Designing a minibinder against a betaproteobacterial Cdc25 family phosphatase

This site asks one small protein to handle two kinds of chemistry. The target, a Cdc25 family phosphatase from Betaproteobacteria, presents a greasy helical stretch rich in leucine and valine, beside a polar patch dominated by arginines. A binder has to cover the first while meeting the charges and hydrogen-bonding groups of the second. All structures and effects on binding here are computed with a model, not measured.

Target sequence: MSSRPIPSPGPLASGLLAVVAFLPRLVRRVRRAGPHWIDARELSAALDRGQQPLVIDVRGSDEFHGPLGHVPASVNIPQSDLSARLPDLEASKRRRMAIVCRTDRRSARAAELLIEARFVDVAIVRGGMEQWTREGFAVARDDTP

Starting binder, 63 residues: SPDNVAEWLSFPPFRELYRRIRRIVVADLRARGEPLDEDEIRRRTEALSRPFLRRFMEMLAAA

The binder's second and third helices lie along the target's hydrophobic stretch, from Leu12 to Val30. Its first helix and the following loop meet the target's Arg96 and Asp121, and its tail reaches Arg31 and Arg118. Every mutation is in the binder, and each mutant is compared with the parent, the best design so far.

The first mutant changes Trp8 to His and Arg55 to Gln, and is predicted to bind better. In the first helix, Trp8 lay against the target's Arg96 and Asp121, whereas His8 only grazes Asp121. In the third helix, Gln55 keeps arginine's contact with the target's Leu23, and binder Glu58 gains a salt bridge to the target's Arg94. Shedding positive charge near an arginine-rich surface may help, but this comparison cannot divide the credit. Both mutations are carried forward.

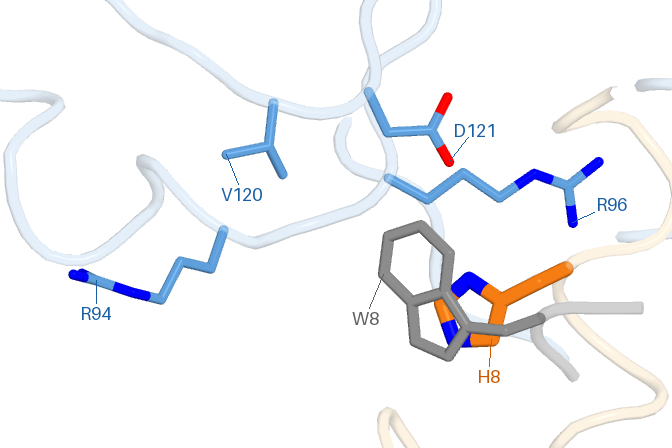
Trp8 to His, with the old side chain in gray, the new one in orange, and the target's Arg94, Arg96, Val120 and Asp121 in blue. Each close-up shows one of several predicted models, with close polar atoms joined by dashes; the text follows the consensus of the predictions, so the two can differ.

Changing Pro13 to Leu together with Phe52 to Met is disfavored by the calculation. Leu13, early in the second helix, retains proline's contacts with the target's Leu26 and Val30 and adds Arg29. Met52, in the third helix, touches the target's Leu16, Val19 and Val20 just as the ring did. The contacts do not explain the loss, though either change trades a rigid group for a more flexible one.

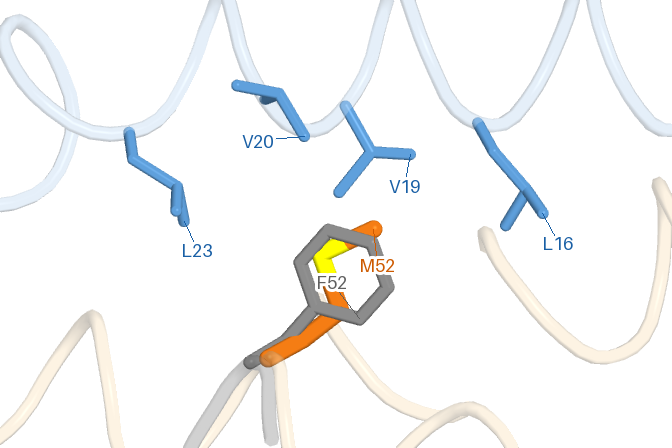
Phe52 to Met, beside the target's Leu16, Val19, Val20 and Leu23.

Leu17 to Ile, in the second helix, ranks about level with the parent. The isomer still meets the target's Leu23 and also reaches Leu26, while binder Phe11 picks up the target's Val120. These added contacts bring no clear benefit, so Leu17 stays.

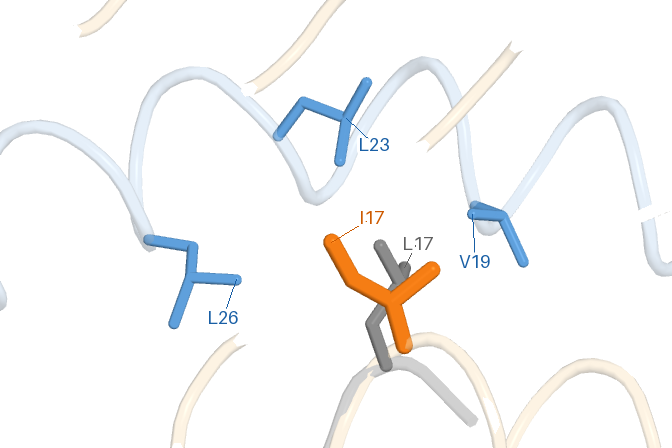
Leu17 to Ile, near the target's Val19, Leu23 and Leu26.

Ala62 to Gly, in the tail, is predicted to weaken binding. The alanine's backbone hydrogen-bonds to the target's Arg31 and Arg118, while glycine hardly reaches either. Glycine has the same backbone groups, so its greater freedom probably lets the tail drift.

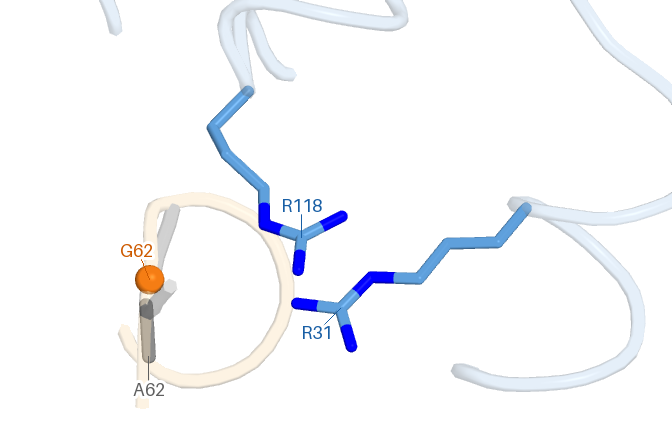
Ala62 to Gly, with the target's Arg31 and Arg118.

A mutant combining Ile21 to Gln and Leu48 to Phe ranks far lower, and the model cannot place it reliably on the target. In the parent, Ile21 of the second helix rests on the target's Val19, and Leu48 of the third just brushes Leu12 and Leu16. A polar amide could be unwelcome on this greasy surface, or the ring could crowd it; the effects cannot be separated.

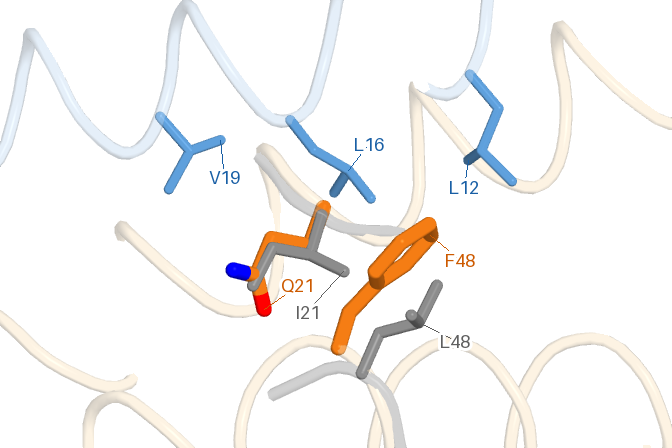
Leu48 to Phe and Ile21 to Gln, laid onto the parent's pose near the target's Leu12, Leu16 and Val19.

With Glu16 to Trp, in the second helix, the design is predicted to bind more tightly. Glutamate touched the target's Phe22 and formed a salt bridge with Arg29. Tryptophan gives up the bridge and keeps Phe22, which binder Arg20 no longer touches. A broad aromatic face plausibly covers that ring better than a charged side chain can. Farther away, binder Glu7 and His8 gain hydrogen bonds to the backbone of the target's Arg96 and Arg94, respectively. This mutant becomes the parent.

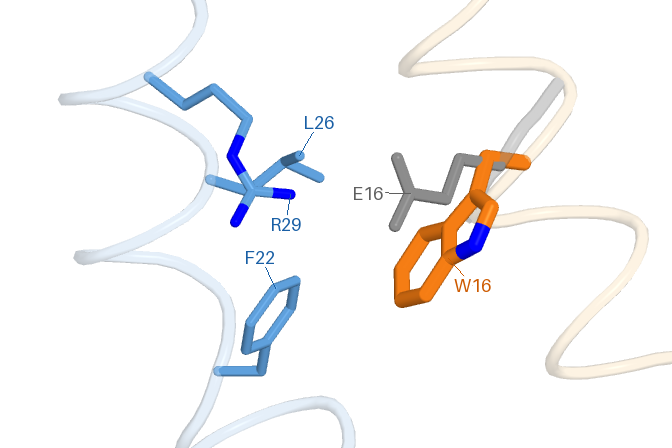
Glu16 to Trp, with the target's Phe22, Leu26 and Arg29.

Pairing Glu7 to Met with Phe56 to Tyr is strongly disfavored by the calculation. Glu7 lay along the target's Arg95 and Arg96 and hydrogen-bonded to the Arg96 backbone. Methionine stays against Arg96 but bonds only through its own backbone, and offers no complementary charge. In the third helix, Tyr56 keeps the target's Leu26 and Val27 but loses Leu23. Either change could be costly.

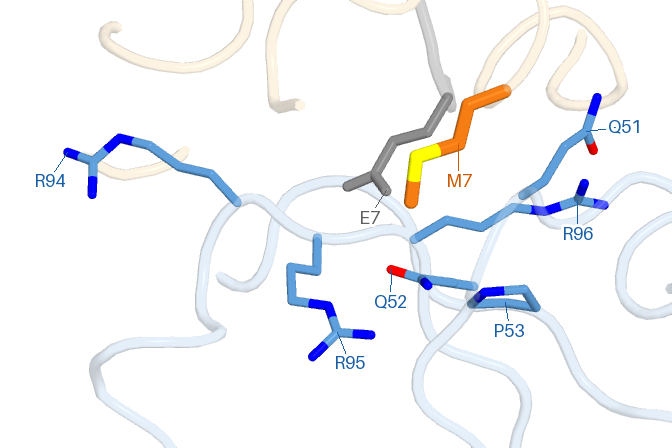
Glu7 to Met, near the target's Gln51, Arg94, Arg95 and Arg96.

Leu48 to Trp is predicted to bind worse. In this parent the leucine contacts the target's Leu16, and the indole extends to Leu12 as well. However, binder Glu7 and His8 lose their hydrogen bonds to the target's backbone. The extra bulk may shift the binder at the expense of the polar patch.

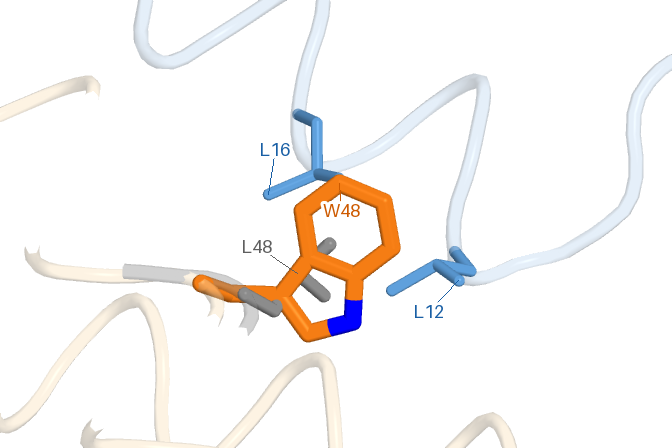
Leu48 to Trp, beside the target's Leu12 and Leu16.

Leu60 to Glu, late in the third helix, ranks much lower and yields no dependable model of the complex. Leucine sits among the target's Val27, Val30 and Val120, with its backbone hydrogen-bonded to Arg31. Despite the arginines nearby, the side chain's surroundings are hydrophobic, and burying a carboxylate there is likely to be expensive.

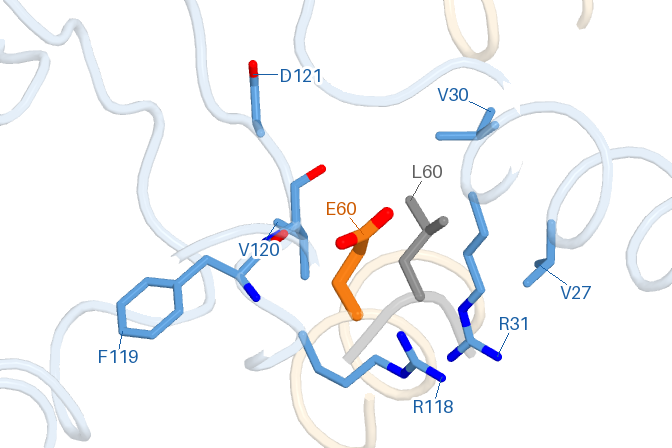
Leu60 to Glu, laid onto the parent's pose near the target's Val27, Val30, Arg31 and Val120.

The calculation heavily disfavors Leu48 to Arg, leaving the binder's position uncertain. A compact hydrophobic contact with the target's Leu16 is replaced by a long, charged side chain, which probably suits that nonpolar surface poorly.

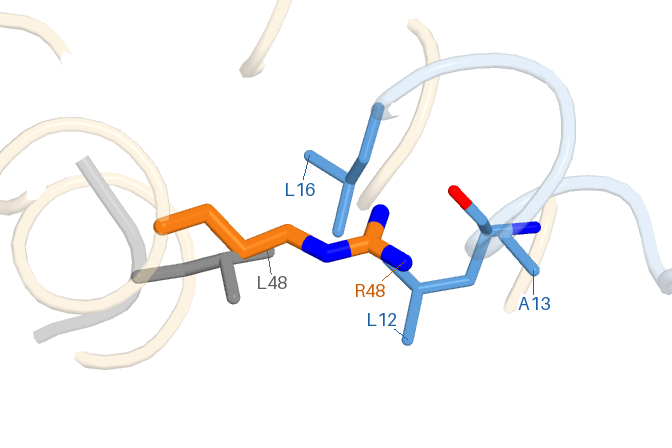
Leu48 to Arg, laid onto the parent's pose beside the target's Leu12, Ala13 and Leu16.

Leu48 to Arg combined with Glu58 to Asp also ranks far below the parent, again without a reliable placement. Glu58, in the third helix, forms a salt bridge with the target's Arg94, which the shorter aspartate might struggle to reach. Since Arg48 alone causes a large drop, this mutant says little about position 58.

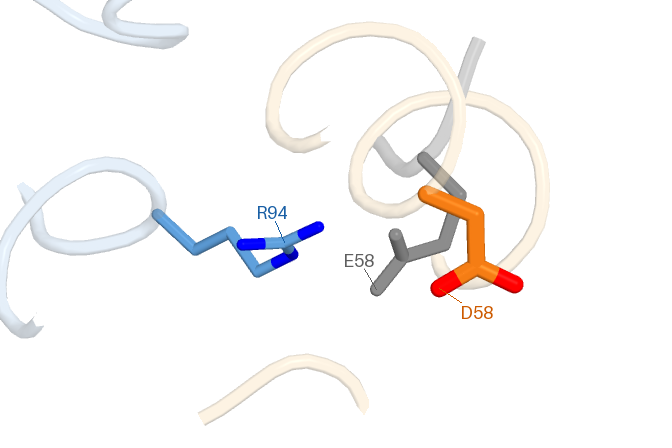
Glu58 to Asp, laid onto the parent's pose next to the target's Arg94.

Reverting His8 to Trp is predicted to weaken binding greatly. In the current parent, histidine touches the target's Arg95, Arg96 and Asp121, and hydrogen-bonds to Asp121 and the Arg94 backbone. Tryptophan still touches Arg96 and Asp121 but makes neither bond, and neighboring Glu7 loses its bond to the Arg96 backbone. This isolates position 8, at least with Trp16 and Gln55 present, and suggests that a small ring able to both donate and accept hydrogen bonds fits the polar patch better.

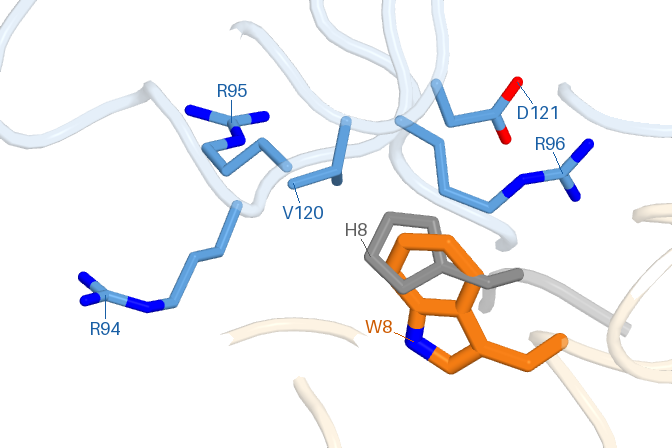
His8 to Trp, among the target's Arg94, Arg95, Arg96 and Asp121.

Ile24 to Met, in the second helix, is predicted to bind much more weakly. Isoleucine covers the target's Leu12 and Gly15, while methionine retains only Gly15, and the distant Glu7 and His8 bonds to the target's backbone disappear. A branched side chain may fill the shallow space over the glycine better than a flexible, linear one.

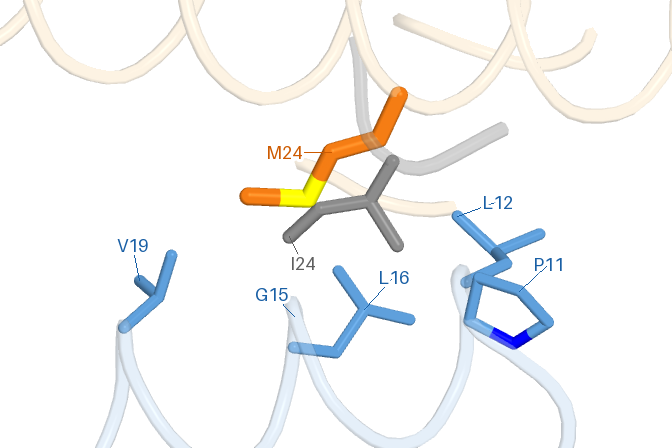
Ile24 to Met, near the target's Leu12, Gly15, Leu16 and Val19.

Leu48 to Glu ranks lower. The side chain leaves the target's Leu16 for Leu12, and binder Glu7 loses its hold on the target's Arg96. With both charges and a larger ring disfavored, position 48 appears to need moderate size as well as nonpolar character.

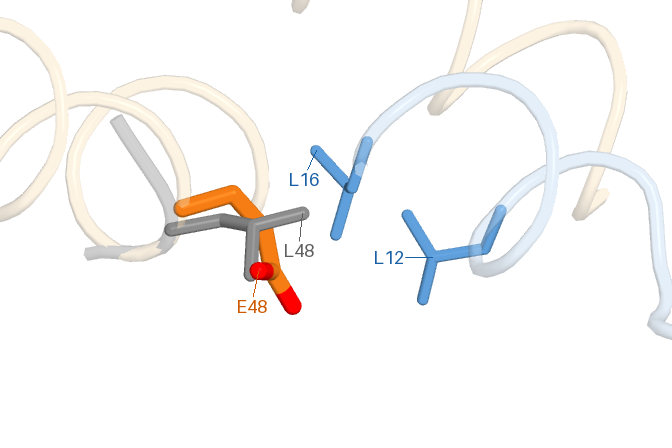
Leu48 to Glu, with the target's Leu12 and Leu16.

The double mutant Glu7 to Arg and Ala61 to Ile is predicted to bind far worse. Arg7 puts a positive charge near the target's Arg95 and Arg96, keeping only a bond from its own backbone to Arg96. At the end of the third helix, where alanine made little contact, Ile61 meets the target's Arg94 and Val120 and bonds through its backbone to Arg118, but binder Ala62 loses its bond to Arg31. Charge repulsion and a displaced tail are both plausible causes.

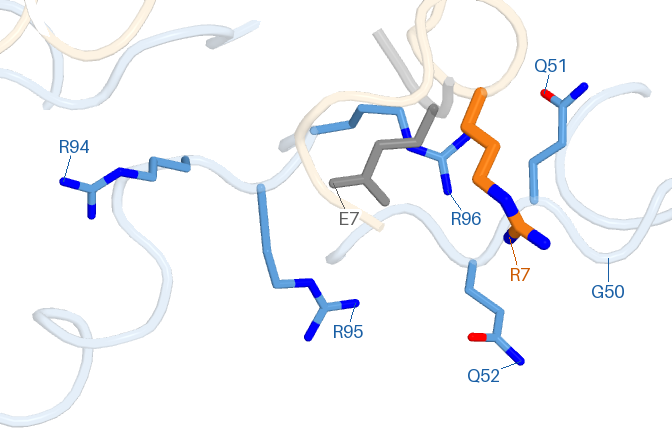
Glu7 to Arg, near the target's Gln51, Arg94, Arg95 and Arg96.

On its own, Phe56 to Tyr ranks far lower. The ring still meets the target's Leu23, Leu26 and Val27, so local contacts do not explain the drop, although Glu7 and His8 again lose their bonds to the target's backbone. The hydroxyl may be hard to accommodate in such nonpolar surroundings. This mutation could therefore account for the earlier result with Met7.

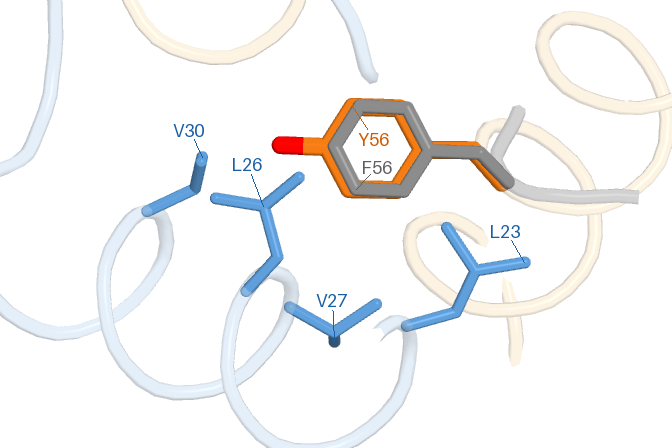
Phe56 to Tyr, against the target's Leu23, Leu26, Val27 and Val30.

Ser10 to His with Phe56 to Met is strongly disfavored. In the loop after the first helix, His10 preserves serine's hydrogen bond to the target's Arg96 and adds one to Asp121. Met56 keeps the target's Leu26 but loses Leu23 and Val27, and the same Glu7 and His8 bonds vanish. Thinner hydrophobic coverage is a reasonable suspect, but His10 is not tested alone.

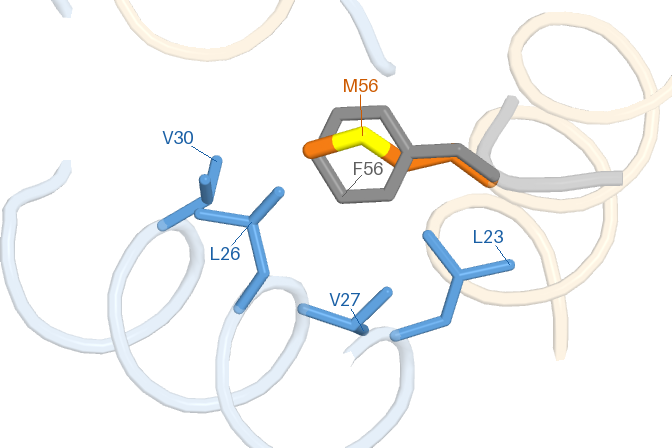
Phe56 to Met, with the target's Leu23, Leu26, Val27 and Val30.

For Phe56 to Ile, the prediction is much weaker binding. Isoleucine reaches the target's Leu23 but not Leu26 or Val27, and the Glu7 and His8 bonds are lost once more. Hydrophobicity alone seems insufficient: the position appears to need the span of a ring without a polar tip.

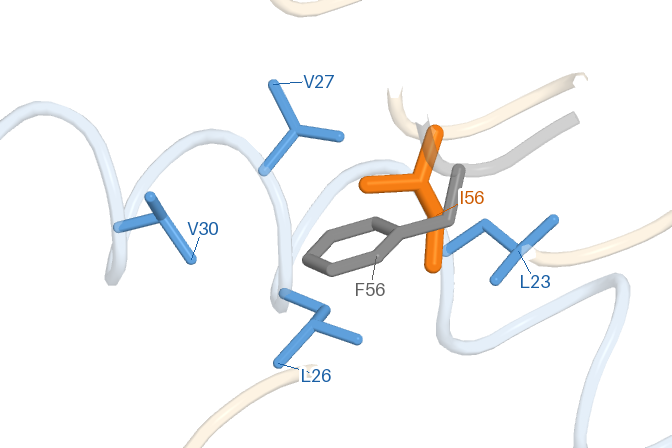
Phe56 to Ile, beside the target's Leu23, Leu26, Val27 and Val30.

The best design carries Trp8 to His, Glu16 to Trp and Arg55 to Gln. It ranks far higher than the start, and its interface is predicted with confidence.

Final binder: SPDNVAEHLSFPPFRWLYRRIRRIVVADLRARGEPLDEDEIRRRTEALSRPFLRQFMEMLAAA

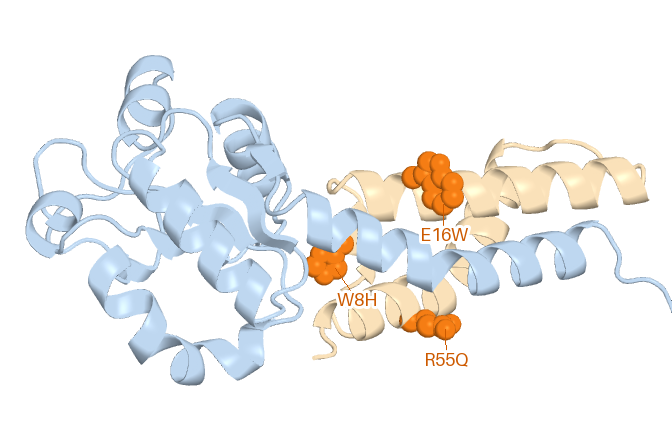
The final complex, with the target in pale blue, the binder in pale orange, and side chains that differ from the start as orange spheres.

Along the target's greasy helix, the predictions favor nonpolar side chains of closely matched shape. Binder Phe56 spans the target's Leu23, Leu26 and Val27, Leu60 sits among its valines, and Trp16 covers its Phe22. Branched Ile24 and medium-sized Leu48 suit the target's Leu12 to Leu16 end. Binder Ile21 and Phe52 are sensible to keep, though each is changed only in a pair, while position 17 accepts Leu or Ile.

At the polar patch, the predictions favor histidine at binder position 8, bonded to the target's Asp121 and Arg94 backbone, and alanine over glycine at 62, where the tail meets the target's Arg31 and Arg118. Acidic Glu7 and Glu58 complement the target's arginines in the model, although neither is tested alone. The changes to avoid are charge at 48 or 60, extra bulk at 8 or 48, a hydroxyl or shorter reach at 56, and added flexibility at 24 or 62.